# Nanobody mutations against an SseB-like protein from Lentzea

The target is a type III secretion system (T3SS) SseB-like protein from Lentzea, or possibly one domain of it.

Target sequence: MHDENEAVAHARRYREGGGNPEAFLRAFRESTVYLQRIDPLSLPVVSIEGLNWLAAFSSPERLQEHLAARGESTEAHYLAVTGERLLDHYLPALPRNTGVVFDNGAEHMMSLPPVRGIVADELAVDA

Starting nanobody (VHH), numbered sequentially along the chain: QVQLQESGGGLVQAGGSLRLSCAASGNPSSFKESGWYRQAPGKEREFVAAIFLFDSTIYADSVKGRFTISRDNAKNTVYLQMNSLKPEDTAVYYCASRFFSYWGQGTQVTVSS

This is the structural model for those sequences.
Amino acid sequence: MHDENEAVAHARRYREGGGNPEAFLRAFRESTVYLQRIDPLSLPVVSIEGLNWLAAFSSPERLQEHLAARGESTEAHYLAVTGERLLDHYLPALPRNTGVVFDNGAEHMMSLPPVRGIVADELAVDA
Amino acid sequence: QVQLQESGGGLVQAGGSLRLSCAASGNPSSFKESGWYRQAPGKEREFVAAIFLFDSTIYADSVKGRFTISRDNAKNTVYLQMNSLKPEDTAVYYCASRFFSYWGQGTQVTVSS
Repeated sequence: MHDENEAVAHARRYREGGGNPEAFLRAFRESTVYLQRIDPLSLPVVSIEGLNWLAAFSSPERLQEHLAARGESTEAHYLAVTGERLLDHYLPALPRNTGVVFDNGAEHMMSLPPVRGIVADELAVDA
Repeated sequence: QVQLQESGGGLVQAGGSLRLSCAASGNPSSFKESGWYRQAPGKEREFVAAIFLFDSTIYADSVKGRFTISRDNAKNTVYLQMNSLKPEDTAVYYCASRFFSYWGQGTQVTVSS
């Protein structure tokens, strides 16, 4: 039947009080995540509360649910990348102080702030 | 469904300290990301502090070194220790959980000069 994404499984365990945040982060980095693309060369970074945030999703379906909840169209383009490439290669090309929100809107949602241990040290706001 | 209740506000002289508490009821997993915001009369709500996985913390520049966010997962409670208070810290302080999904009703902090 349906196999659960490993990052989602770890996020759920963490939310239930039994999970290991290091295990979640490792699973996230190894997972394919999906991000909305505004145009062929851009990713949608939003500034919230003095930090920049990029929404990443465990599946195209969850991305679509997020867009629908915001009243946005069903014809979204997306980028599929590993969490590792997102954190290590895409974030350095974006505005500083950028974090990632995983599966925003889901019960298992996780925030990955731009701090040491999550992003490269030179990108961390707590350096 | 989560309900958040702030407490610990009050009147204090400049240079003083207060400790705010935010207790959650309902779904305890909502406490894995929590934050404090504040709003002074006639101003927009502004970020104060947040705590995330690994107990990672982020603070607004205006409060760094003076305020400390912490949590007690066994009590489903998040705290904001406020030291060296200034009149400009006067505001209603709100706690929030689950990346701005749940908010408390607020607690007033007034710092007199």

All structures and outcomes here come from a prediction model rather than measurement, and real binding may differ.

## The CDR2 and CDR3 loops

The first candidate carries F52I+S56H in CDR2. The starting design, which serves as the reference, has no reliable docked position, so neither old residue has known partners. The candidate is less likely to bind, by the model, and is dropped. It cannot be placed confidently either, so contacts offer no explanation.

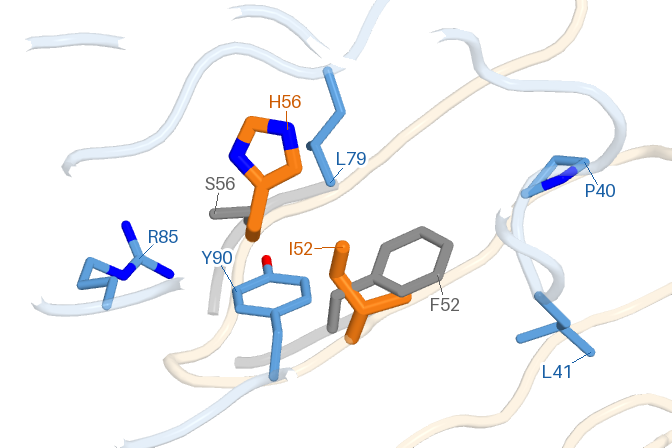
F52I+S56H, with the old binder laid onto the new pose near target Pro40, Leu41 and Tyr90; old side chains are gray, new ones orange and target residues blue. The close-ups each come from a single predicted structure, whose polar contacts are dashed; the discussion ignores those that don't recur across predictions.

F99L+F100G replaces two CDR3 phenylalanines, likewise without known partners. Predicted binding is stronger, and this candidate becomes the reference. The binder now has a defined pose, with Leu99 against target Trp53 and Val101 and Gly100 just brushing target Glu49. Less bulk may let the loop settle on this hydrophobic strand surface, though the two mutations cannot be judged separately.

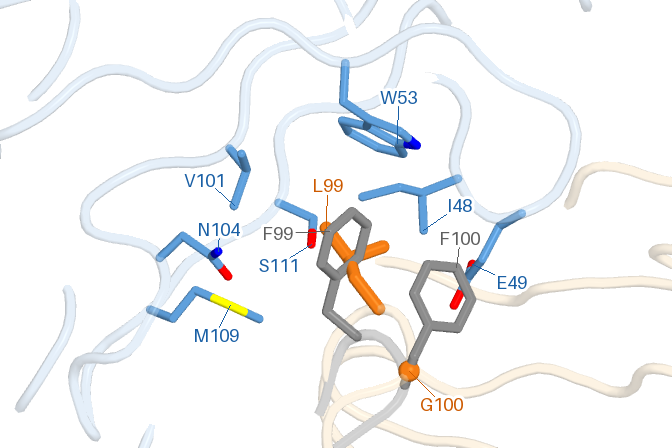
F99L+F100G beside target Glu49, Trp53 and Val101.

S56V alters a CDR2 serine that rests against target Val115. The mutation is predicted to destabilize the complex greatly and is not kept. The defined pose is lost, leaving no contacts to interpret; the loop may need a small, polar residue here.

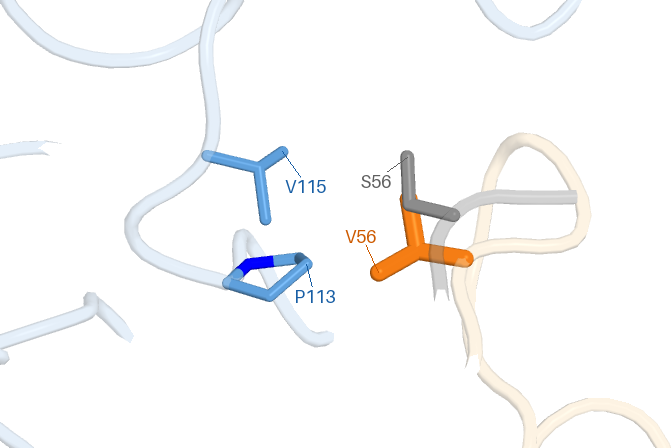
S56V near target Pro113 and Val115.

F52Y adds a hydroxyl to a CDR2 ring lying against target Trp53, Ser111 and Pro113. This is expected to help, and the reference takes it on. Tyr52 keeps the Trp53 and Pro113 contacts, trades Ser111 for Leu51 and hydrogen-bonds to target Glu49. That bond plausibly outweighs the packing lost between binder Leu53 and target Ile118, and between binder Ile58 and target Val115 and Val125.

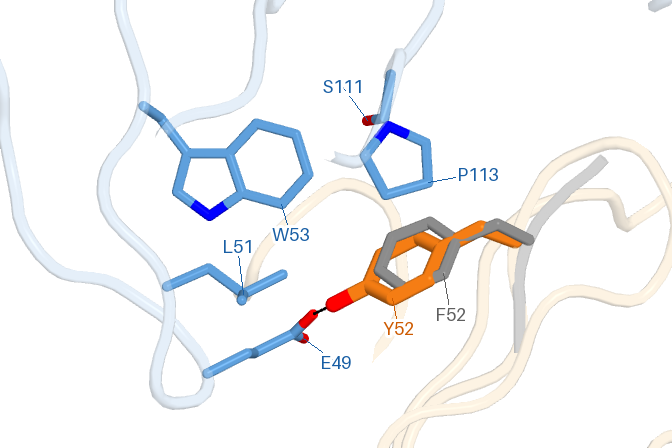
F52Y among target Glu49, Leu51, Trp53 and Pro113.

## CDR1 and CDR2 along the target helices

In E33D+L53I, the old CDR1 glutamate forms a salt bridge with target Arg15 and touches Ser111, while the old CDR2 leucine meets target Tyr14 and Pro21. The pair is predicted to strengthen binding and is carried forward. Asp33 keeps the salt bridge and hydrogen-bonds to Ser111, and Ile53 additionally reaches target Met110. Binder Ser29 also gains a backbone hydrogen bond to Arg15. The shorter acid may draw CDR1 closer, but either mutation could be responsible.

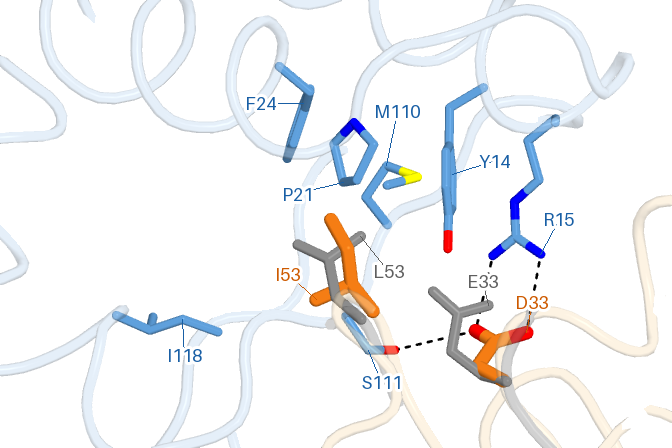
E33D+L53I with target Tyr14, Arg15, Pro21, Met110 and Ser111.

K32I replaces a CDR1 lysine that lies against target Tyr14. Predicted binding is essentially unchanged, so the reference stands. Ile32 touches target Arg15 and Met110 as well as Tyr14, and binder Asp33 gains packing on target Ser111, but this wider contact brings no evident benefit.

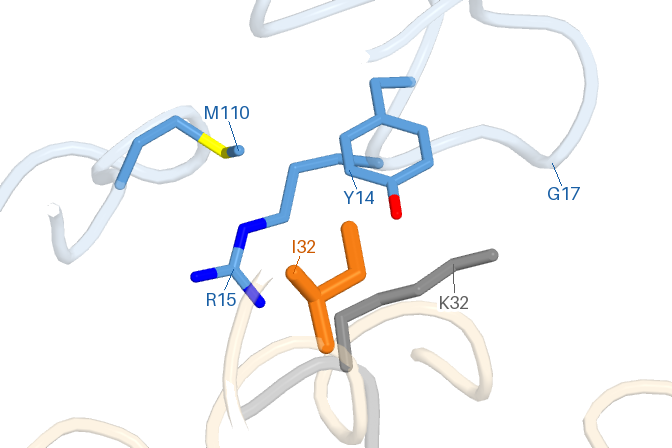
K32I beside target Tyr14, Arg15 and Met110.

F54Y modifies a CDR2 ring in contact with target Pro21, Glu22, Leu25 and Ile118. It is expected to hurt and is set aside. Tyr54 loses Leu25 and finds no hydrogen-bond partner, although binder Ala50 gains contact with target Glu49. An unpaired hydroxyl probably suits this largely nonpolar patch poorly.

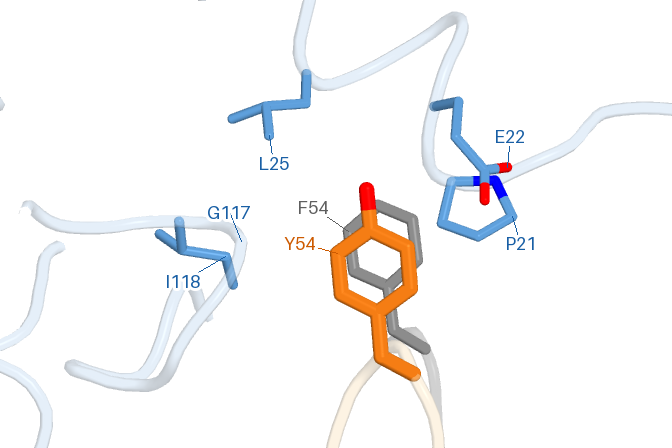
F54Y with target Pro21, Glu22, Leu25 and Ile118.

D33I removes the binder carboxylate that pairs with target Arg15 and hydrogen-bonds to Ser111. By the model, the candidate is far less likely to bind, and Asp33 stays. No dependable pose remains. Isoleucine can make neither polar interaction, which suggests that they anchor CDR1.

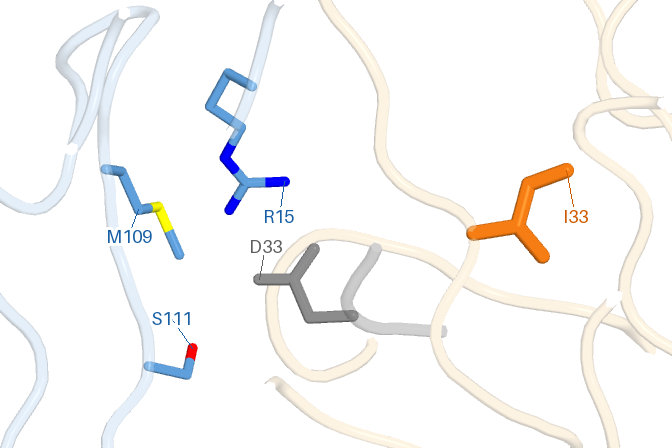
D33I laid onto the earlier design's pose, near target Arg15, Met109 and Ser111.

## The end of CDR2 and the loops around target Arg15

I58L exchanges isomers at the end of CDR2, where the isoleucine touches target Leu51. Predicted binding is weaker, and the reference is retained. Leu58 meets the same partner, so the contacts do not account for the loss.

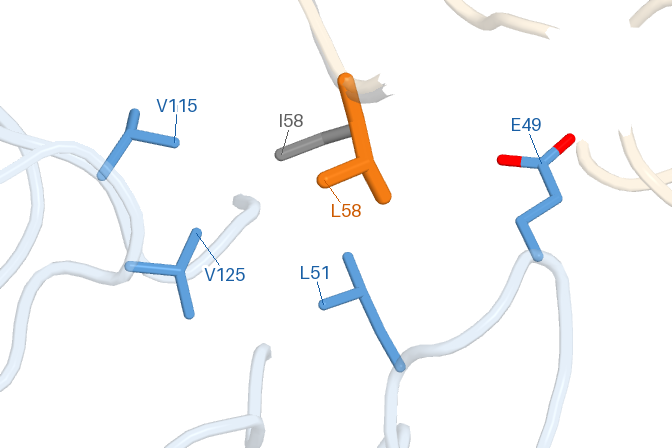
I58L near target Leu51, Val115 and Val125.

F31L+K32I+S101R+Y102R spans CDR1 and CDR3. Of the old residues, only Lys32 has a steady partner, target Tyr14. The combination is predicted to stabilize the complex and becomes the reference. Ile32 again touches target Tyr14, Arg15 and Met110, while Arg101 hydrogen-bonds to target Asn104 and lies against Gly105 and Met109. Leu31 and Arg102 make no consistent contact. Elsewhere, binder Tyr52 regains target Ser111 and binder Arg98 meets target Arg15. Since K32I alone is neutral, the gain probably involves the other mutations, perhaps through the long reach of Arg101, but none is isolated.

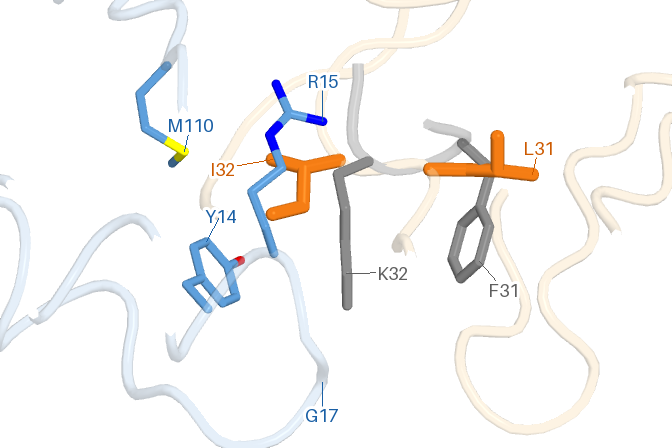
K32I and F31L near target Tyr14, Arg15 and Met110.

S29Q+S56Y enlarges two binder serines: Ser29 grazes target Arg15, and Ser56 sits against target Val115. The model expects this to hurt severely, and it is discarded. Gln29 touches target Arg15 and Gly17, and Tyr56 spreads over target Pro113, Val115, Val125 and Asp126. In CDR3, however, Arg98 loses target Arg15, Leu99 loses Met109 and Arg101 loses its bond to Asn104. The added bulk may tilt the binder away from those partners.

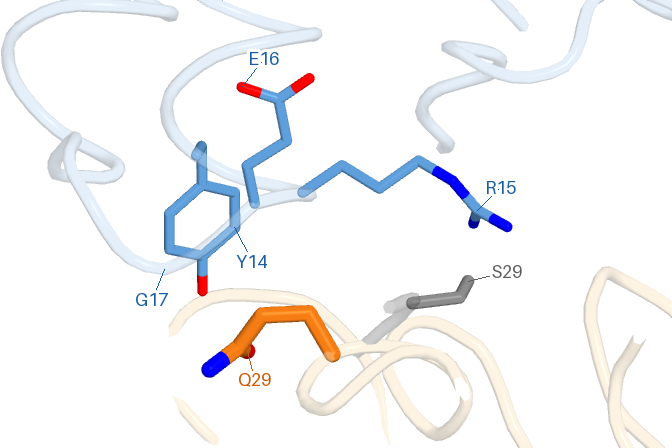
S29Q beside target Tyr14, Arg15, Glu16 and Gly17.

D33E+I53L restores two starting residues. In the reference, Asp33 bonds to target Arg15 and Ser111, and Ile53 nestles among target Tyr14, Pro21, Phe24 and Leu112. The reversal is predicted to weaken binding and is not adopted. Glu33 keeps the salt bridge but only touches Ser111, and Leu53 meets just target Tyr14 and Met110. Binder Tyr52, Arg98 and Arg101 also lose packing. This supports a better fit for aspartate and isoleucine as a pair, without separating them.

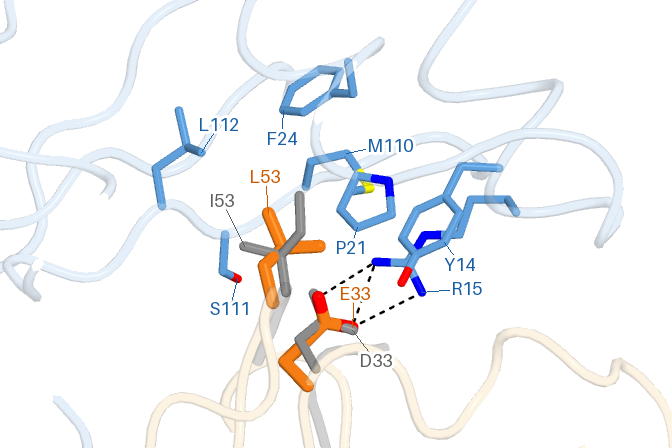
D33E+I53L with target Tyr14, Arg15, Pro21, Phe24, Ser111 and Leu112.

I58V shortens the binder side chain that contacts target Leu51. The candidate is about as likely to bind, by the model, and Ile58 remains. Val58 still reaches Leu51. Binder Pro28 and Asp33 gain packing on target Arg15 and Ser111, respectively, while binder Tyr52 loses Ser111. Because valine is tolerated and leucine is not, branching next to the backbone may matter more here than size.

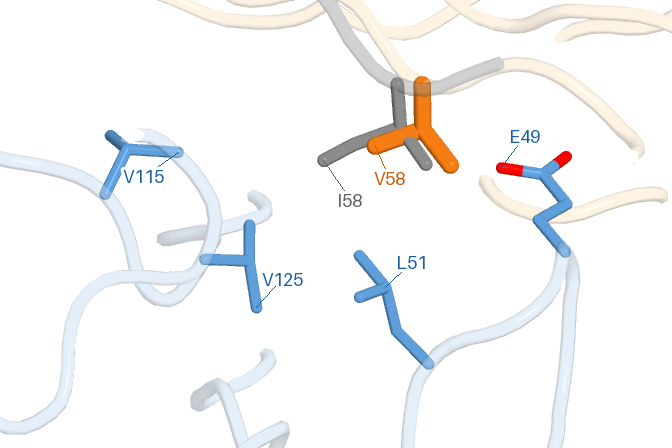
I58V near target Glu49, Leu51 and Val115.

## Residues facing target Arg15, Glu49 and Glu107

S30G+D33N+A50E+Y52L alters CDR1 and CDR2 together. Ser30 hydrogen-bonds to the backbone of target Arg15, and Asp33 bonds to Arg15 and Ser111. Ala50 lightly touches target Glu49, while Tyr52 hydrogen-bonds to it and rests on target Trp53, Ser111 and Pro113. Predicted binding is much weaker, so the reference holds. The model no longer places the binder reliably. The set removes a salt bridge and two hydroxyls and puts an acid near Glu49, any of which could contribute.

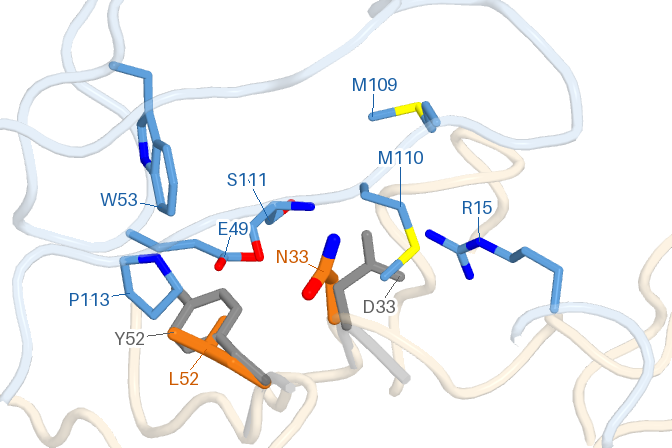
Y52L and D33N laid onto the earlier design's pose, with target Arg15, Glu49, Trp53 and Ser111.

S34A changes a CDR1 serine with no lasting target contact. The mutation is expected to help and joins the reference. Ala34 has no steady partner either, but binder Pro28 now touches target Arg15 and binder Ser30 hydrogen-bonds to the backbone of target Gly17. Binder Arg101 loses its bond to target Asn104. The effect is presumably indirect, perhaps through how CDR1 sits on the nanobody's core.

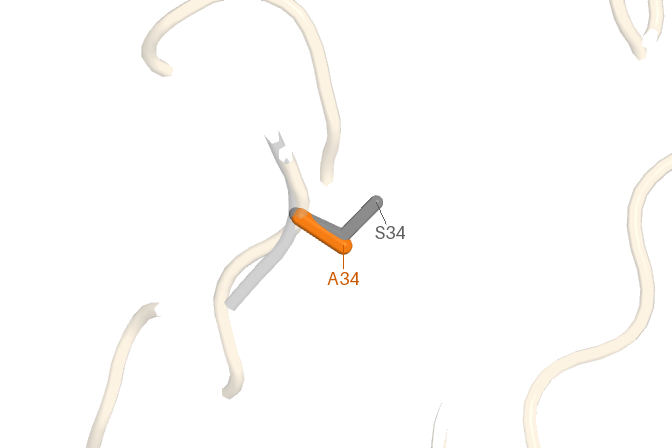
S34A, with no target residue close enough to be drawn.

S30P+R98Q affects CDR1 and CDR3. Ser30 hydrogen-bonds to the backbone of target Arg15 and Gly17. Arg98 forms a salt bridge with target Glu107, bonds to its backbone and lies against target Met109 and the like-charged Arg15. The pair is predicted to destabilize the complex substantially and is rejected. Pro30 merely touches Arg15, and Gln98 keeps Met109 and the backbone bond but not the salt bridge. Binder Arg102 loses its own salt bridge to Glu107, and binder Pro28 and Tyr52 lose packing. Proline has neither a backbone NH nor a hydroxyl and glutamine has no charge, so the lost polar bonds probably outweigh any relief from repulsion by Arg15.

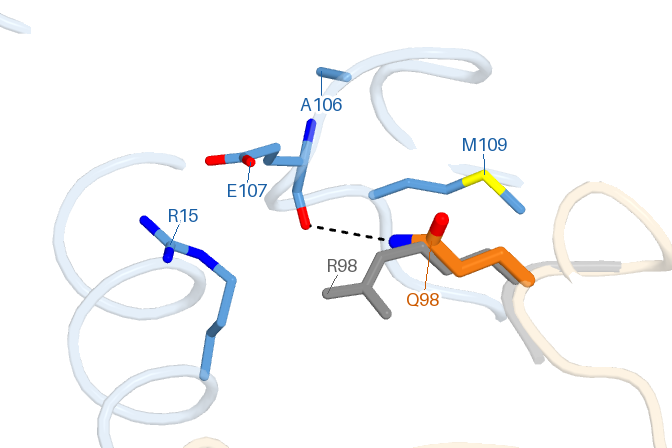
R98Q with target Arg15, Ala106, Glu107 and Met109.

## The resulting interface

The best design combines F31L+K32I+E33D+S34A+F52Y+L53I+F99L+F100G+S101R+Y102R. By the model, it is far more likely to bind than the start, and its interface is predicted with confidence.

Best design: QVQLQESGGGLVQAGGSLRLSCAASGNPSSLIDAGWYRQAPGKEREFVAAIYIFDSTIYADSVKGRFTISRDNAKNTVYLQMNSLKPEDTAVYYCASRLGRRWGQGTQVTVSS

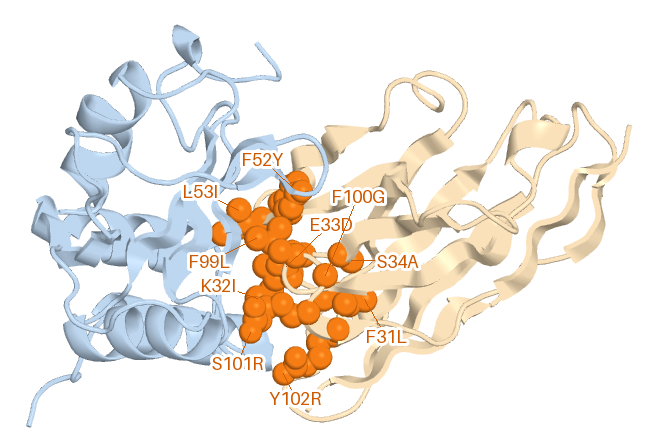
The whole final complex, with the target pale blue, the binder pale orange and side chains that differ from the start as orange spheres.

The predictions favor polar partners for three charged target residues. Target Arg15 takes an acid at binder position 33, with aspartate preferred when paired with Ile53, and backbone-directed hydrogen bonds from binder Ser30. Target Glu49 accepts hydrogen bonds from binder Tyr52 and framework Tyr37, with framework Phe47 alongside. Target Glu107 pairs with binder Arg98 and Arg102, while binder Arg101 covers the nearby Gly105 and Met109.

The other main contacts favor well-fitted nonpolar side chains. Binder Leu99, followed by a glycine, lies on target Ile48, Trp53, Val101 and Met109. Binder Ile53 and Phe54 cover the helical surface around target Pro21, and isoleucine or valine at binder position 58 meets target Leu51. Away from direct contact, alanine is preferred to serine at binder position 34.

The model disfavors removing the charge at binder position 33, adding a hydroxyl at 54 and placing leucine at 58. It also disfavors every candidate that enlarges binder Ser56 or replaces Ser30 or Arg98, although only S56V among these is tested alone. Added contact is not enough by itself, especially when established polar bonds are lost elsewhere.